The target was a thioredoxin-dependent peroxiredoxin from a Candidatus Woesearchaeota archaeon.

Target sequence: MANINEKAPDFISTDETGKEVRFSSLFGRQKILLYFYPLDWSPVCSVQHKDFCAEYDKFEDADTLIVAVSTDHKFSHAAFKQNLGAKYILLSDPEKKVIKAYGVDFEGKQHSQRAYFIIDKQGIVRWKHVEESTGNKRSNGELLEALRSIK

Starting minibinder sequence: DKVITVTVTVTIEVDDDGFVTVTVTVNIPNKKEPYTVTRKVKVPNLVNVIIIVALDDDDDDKGKKNVVVLIKFFYPDDDDDYGRVTFLFPFPIN

All structures here were computer models of the binder with its target, so every binding outcome was a prediction rather than a measurement.

## Candidate 1: D78Y and L88R

The starting design served as the first baseline. Its Asp78, on strand 5, grazed the target's Lys109, while Leu88, on strand 6, packed against the target's His73 and Phe75. Replacing them with tyrosine and arginine was expected to reduce affinity.

Tyr78 found no steady partner, and Arg88 only brushed His73. The binder also lost hydrogen bonds from Asp81 and Arg84, although Asp80 gained one. A charged side chain probably covered the target's rings less well than leucine, but the paired mutations could not be judged separately.

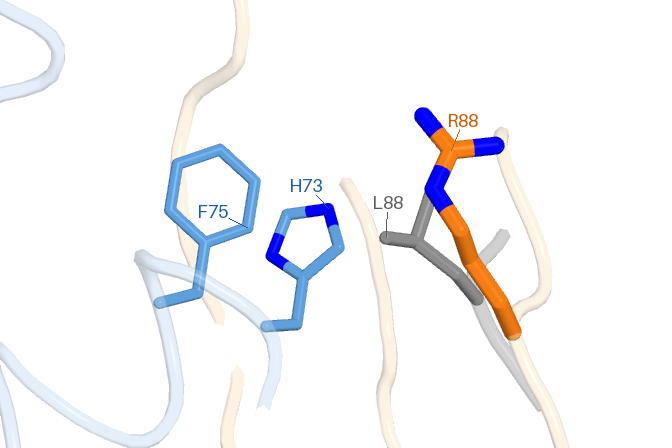
L88R beside the target's His73 and Phe75, with the old side chain in gray, the new one in orange and target residues in blue. Throughout, dashed lines are the polar contacts of just the one model drawn; some don't hold up in repeat predictions, and the text doesn't count them.

## Candidate 2: D17K

The binder's Asp17 lay in a loop and had no steady contact with the target. Reversing its charge left predicted affinity essentially unchanged.

Lys17 found no partner either. The position was probably too far from the target for its charge to matter, and the baseline stayed as it was.

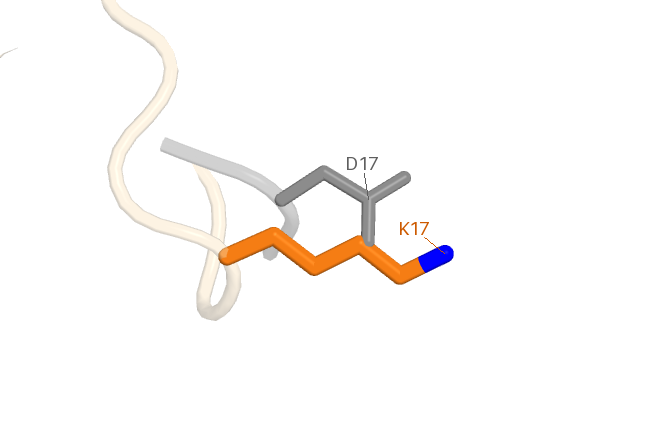
D17K, with no target residue near enough to be drawn.

## Candidate 3: A54G

Ala54, on the binder's strand 4, rested its methyl group against the target's Phe75. With glycine in its place, predicted affinity decreased.

Gly54 hardly reached the ring. Elsewhere, the binder's Asp81 traded the target's His111 for Arg114, Phe74 gained contact with the target's Trp41, and Arg84 lost a hydrogen bond. Removing the methyl likely left a gap beside Phe75, and glycine's flexibility may also have loosened the strand. Alanine was retained.

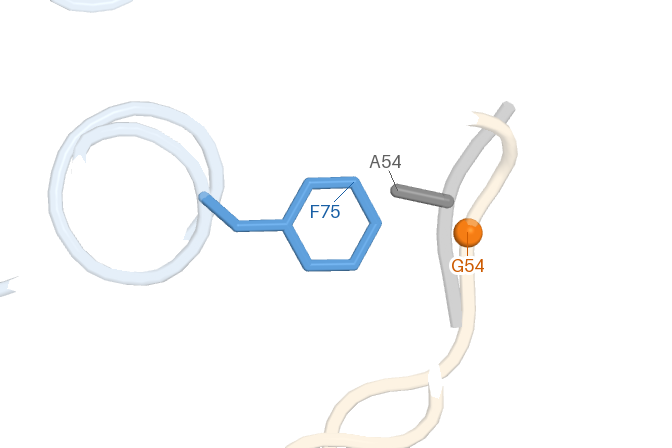
A54G next to the target's Phe75.

## Candidate 4: A54F and D80Y

This candidate put phenylalanine at the binder's Ala54, which packed against the target's Phe75, and tyrosine at the loop residue Asp80, which lightly touched the target's Thr134. Predicted affinity decreased sharply.

The model could not place the binder reliably, so no new contacts could be read. Taken with the glycine result, this suggested that position 54 had room for a methyl group but perhaps not a ring. Tyr80 could also have been responsible, and neither mutation was kept.

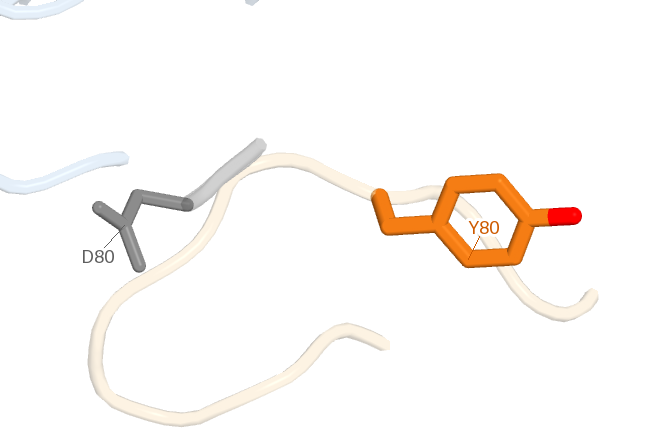
D80Y, with the variant laid onto the baseline's pose and no target residue close enough to appear.

## Candidate 5: L70A and Y82N

Leu70, on the binder's strand 5, packed against the target's His73, and Tyr82, on strand 6, lay against the target's Pro43. Shrinking them to alanine and asparagine was expected to reduce affinity.

No dependable binding orientation emerged. Both mutations removed nonpolar surface, and aromatic rings often stack well on proline, so lost packing was a plausible cause. How the loss divided between the positions remained unknown, and the baseline stood.

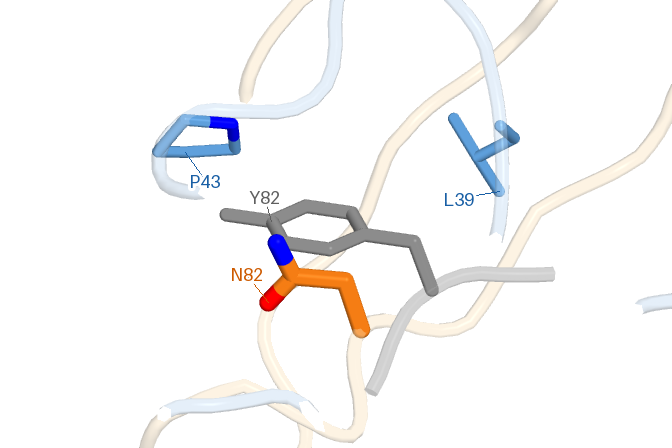
Y82N near the target's Leu39 and Pro43.

## Candidate 6: L70Y and K72W

Two neighbors on the binder's strand 5 became aromatic. Leu70 had packed against the target's His73, while Lys72 had formed a salt bridge with the target's Asp72 and a hydrogen bond to its Ser76. Predicted affinity held about level.

Tyr70 kept His73 and added Ser76, while Trp72 packed against the target's Asp40 and Trp41. New packing, along with hydrogen bonds gained elsewhere, may have offset the lysine's lost polar contacts. The salt bridge thus appeared replaceable, although the candidate was not adopted.

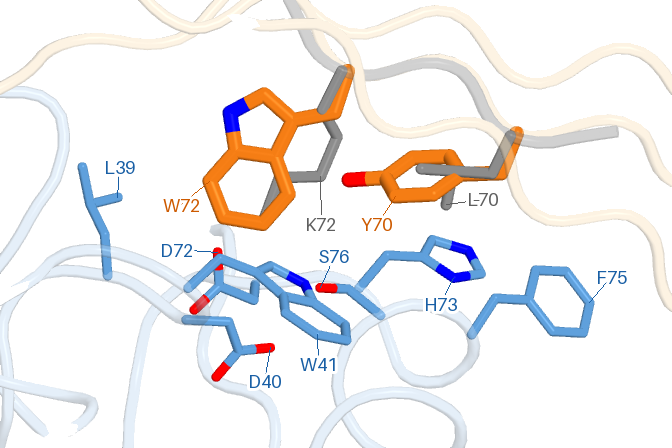
K72W and L70Y among target residues including Asp40, Trp41, Asp72, His73 and Ser76.

## Candidate 7: D56F

Asp56, on the binder's strand 4, packed against the target's Phe75. When it became phenylalanine, predicted affinity decreased.

Phe56 touched both Phe75 and Ala78 of the target, and the binder's Asp59 gained a salt bridge to the target's Lys74. However, the binder's Ile52 lost the target's Ser76, and Leu70 moved from His73 to Ser76. The larger ring may have disturbed how the sheet sat on the target, though the contacts gave no clear explanation. Aspartate stayed.

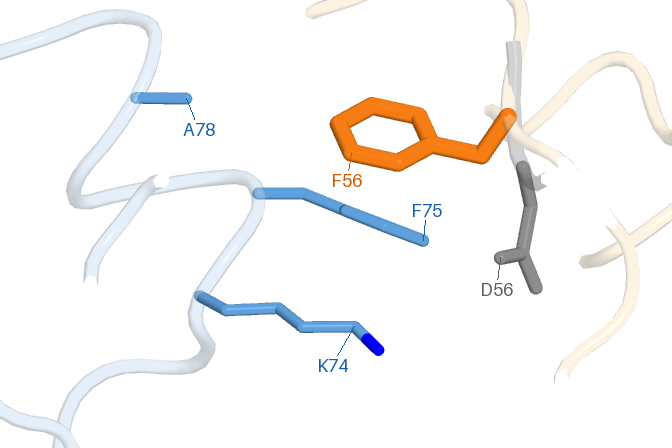
D56F beside the target's Lys74, Phe75 and Ala78.

## Candidate 8: D78K

The binder's Asp78, in marginal contact with the target's Lys109, was changed to lysine. The mutation was expected to have little effect on affinity.

Lys78 formed a hydrogen bond with Lys109 that involved the backbone. Such a bond need not depend on side-chain charge, and flexible lysines can point their like charges apart, which might explain the tolerance. The baseline was unchanged.

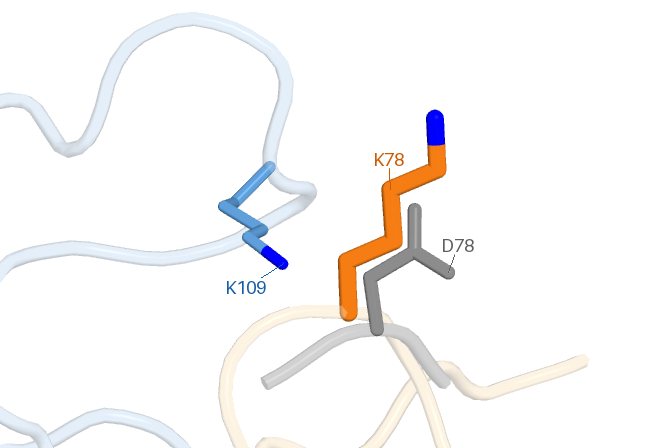
D78K next to the target's Lys109.

## Candidate 9: D78N and D81E

Here the binder's Asp78, which grazed the target's Lys109, lost its charge, and Asp81 on strand 6, which hydrogen-bonded to the target's His111, was lengthened. Predicted affinity remained about the same.

The binder shifted on the target. Asn78 brushed the target's Ser42 and Pro43, Glu81 packed against Leu39, and the binder's Phe74 gained Trp41 and Ser42. Meanwhile, its Asp77 lost the salt bridge to Lys109, and Ile52 and Arg84 lost some packing. Gains and losses apparently balanced, and neither mutation was carried forward.

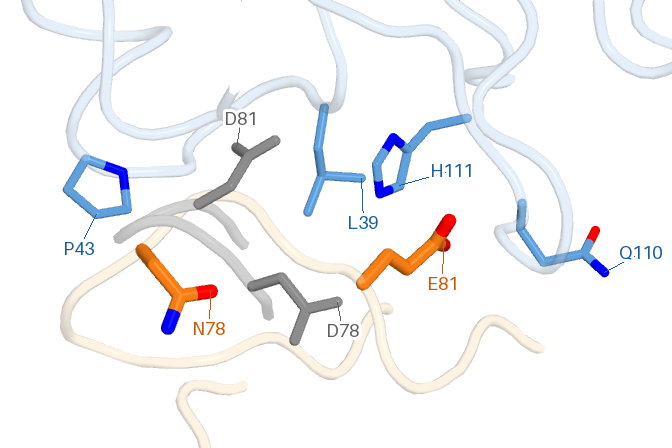
D81E and D78N near the target's Leu39, Pro43, Gln110 and His111, with the old binder laid onto the new pose.

## Candidate 10: T11I and I50V

Thr11, on the binder's strand 1, had no steady target contact, whereas Ile50, on strand 4, packed against the target's Trp41. Changing them to isoleucine and valine made no appreciable difference to predicted affinity.

Ile11 stayed out of the interface, and Val50 still met Trp41. Like isoleucine, valine branches at the beta carbon and suits a strand, which probably preserved the fit. The baseline remained in place.

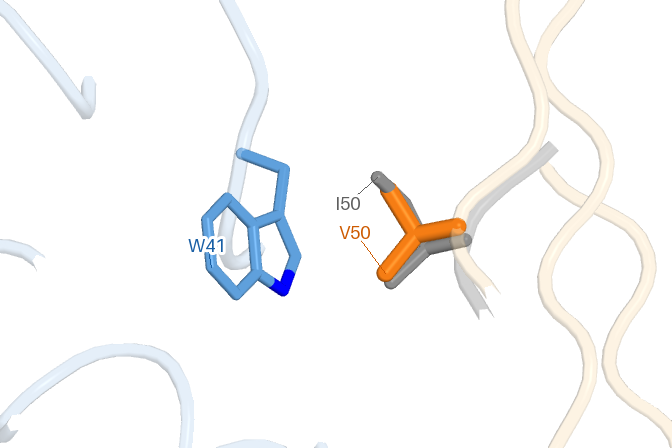
I50V against the target's Trp41.

## Candidate 11: I50L and D81Y

The binder's Ile50, which lay against the target's Trp41, became leucine, and Asp81, the partner of the target's His111, became tyrosine. Together, the mutations were expected to reduce affinity.

The modeled placement was too uncertain to interpret. Leucine lacks the beta branch shared by isoleucine and valine, while tyrosine lacks the charge shared by aspartate and glutamate and is bulkier. Either difference could have mattered, and both mutations were dropped.

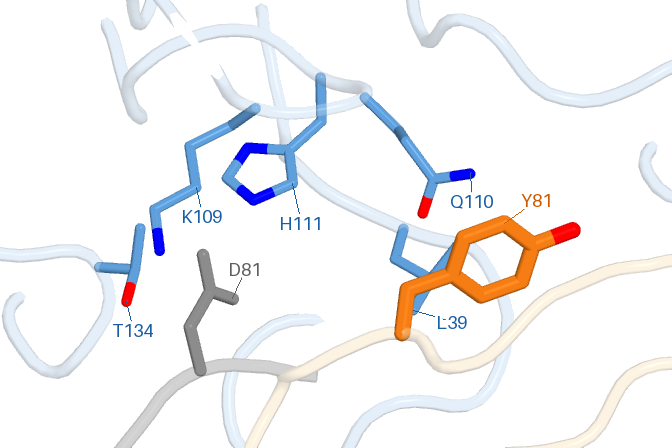
D81Y near the target's Leu39, Lys109, Gln110, His111 and Thr134, with the variant laid onto the baseline's pose.

## Candidate 12: L70A and L88E

Both of these binder leucines packed against the target's His73, and Leu88 also touched its Phe75. With alanine and glutamate in their places, predicted affinity decreased steeply.

The model settled on no trustworthy arrangement. Shortening one leucine and putting a charge at the other likely stripped nonpolar cover from the same patch. This agreed with candidates 1 and 5, although neither position was ever mutated alone. Both leucines were kept.

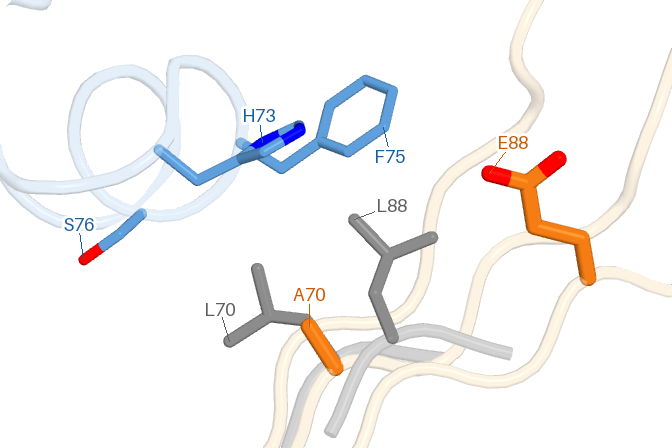
L70A and L88E near the target's His73, Phe75 and Ser76, with the variant laid onto the baseline's pose.

## Candidate 13: Y82W

The binder's Tyr82, which packed against the target's Pro43, was enlarged to tryptophan. This mutation was expected to enhance affinity, and the candidate became the baseline.

Trp82 spread across the target's Trp41, Ser42 and Pro43, and the binder's Lys72 and Phe74 also gained contact with Trp41. The binder's Asp81 moved its hydrogen bond from His111 to Ser42, while Arg84 lost its backbone hydrogen bond with the target's Gln110. Better nonpolar packing around the Trp41 loop probably outweighed the polar losses.

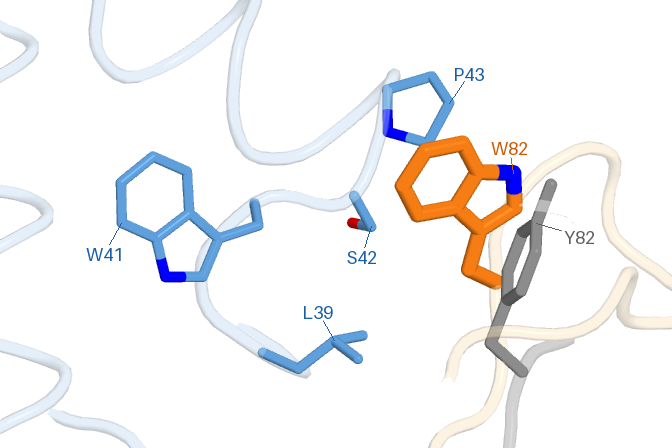
Y82W beside the target's Leu39, Trp41, Ser42 and Pro43.

## Candidate 14: D59K and I71V

Both mutations were made on the baseline carrying Trp82. Neither the binder's loop residue Asp59 nor Ile71 on strand 5 had steady contact with the target. With lysine and valine substituted, predicted affinity decreased.

The new residues made no steady contacts either. The binder's Asp81 left the target's Ser42, Val44 and Arg114 for His111 and Thr134, and Asp58 gained a salt bridge to the target's Lys74. These changes did not readily explain the decline, so an indirect effect on the binder's shape or charge was only a guess. The baseline was retained.

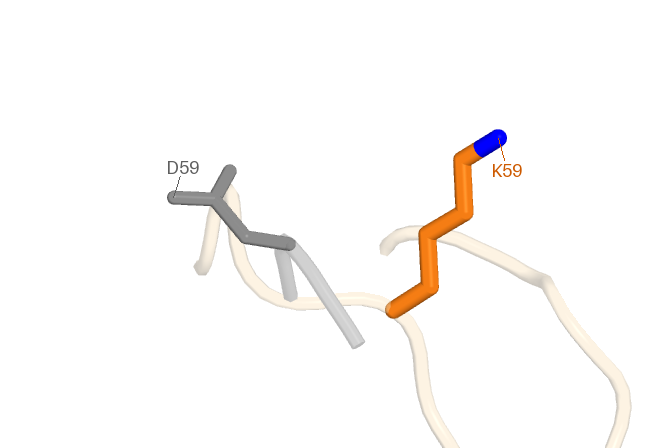
D59K, with the old binder laid onto the new pose and no target residue within drawing range.

## Candidate 15: K72M and W82F

In the baseline, the binder's Lys72 packed against the target's Trp41, formed a salt bridge with its Asp72 and hydrogen-bonded to its Ser76. The binder's Trp82 covered Trp41, Ser42 and Pro43. With methionine and phenylalanine at these positions, predicted affinity increased, and the candidate became the baseline.

Met72 packed against Trp41 and Ser76, while Phe82 kept only Pro43. The binder's Leu70 moved from His73 to Phe75 and Ser76, and Asp81 gained a salt bridge to the target's Lys109. Methionine may have supplied lysine's reach without the cost of partly burying a charge. Both phenylalanine and tryptophan lack tyrosine's hydroxyl, so position 82 may have preferred a less polar ring. Neither mutation could take the credit alone.

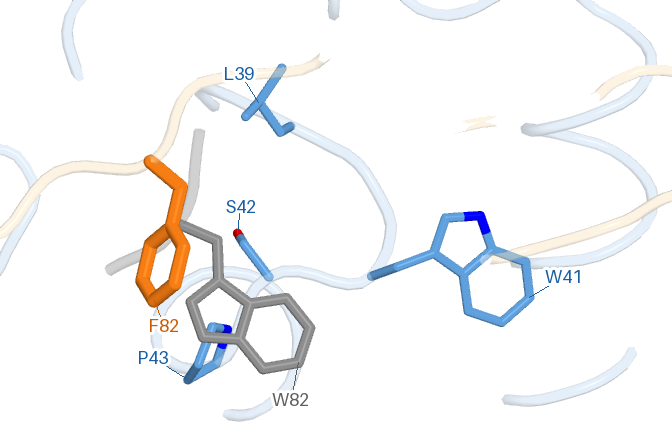
W82F near the target's Leu39, Trp41, Ser42 and Pro43.

## What the target asked of a binder

Candidate 15 was the best design overall. It differed from the start only by K72M and Y82F, yet its predicted affinity was much higher and its interface was modeled with confidence.

Final sequence: DKVITVTVTVTIEVDDDGFVTVTVTVNIPNKKEPYTVTRKVKVPNLVNVIIIVALDDDDDDKGKKNVVVLIMFFYPDDDDDFGRVTFLFPFPIN

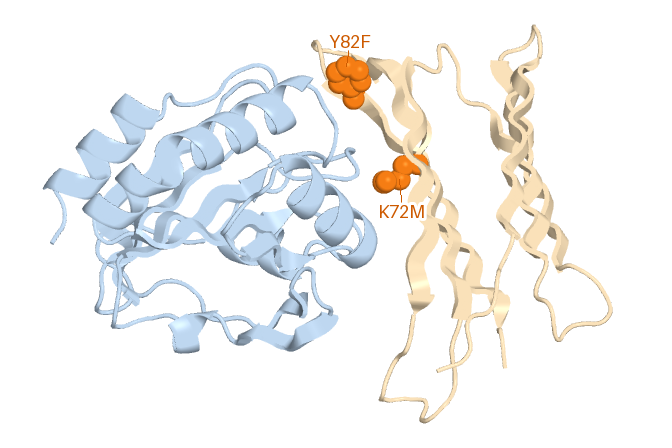
The whole final complex, with the target in pale blue, the binder in pale orange and the side chains that differ from the start as orange spheres.

The predictions favored largely nonpolar cover over two target patches. Around the target's Leu39, Trp41 and Pro43, the binder did best with a beta-branched residue at 50, methionine at 72, Phe74 and an aromatic ring at 82. Over the target's His73, Phe75, Ser76 and Ala79, it used Ile52, Val68, leucines at 70 and 88, and the small Ala54 and Asp56.

Polar contacts completed the modeled interface. The binder's Arg84 engaged the target's Thr71 and Asp72, and its Asp77, Asp78 and Asp81 paired with the target's Lys109, although the charge at 78 appeared dispensable. Arg84 and Asp77, like Ile52, Val68 and Phe74, were never mutated, so their importance was inferred from contacts alone.

The predictions argued most directly against glycine at binder position 54 and phenylalanine at 56. From paired mutations, and therefore less certainly, they also disfavored bulk at 54, alanine at 70, tyrosine at 80 or 81, a small polar residue at 82 and a charge at 88.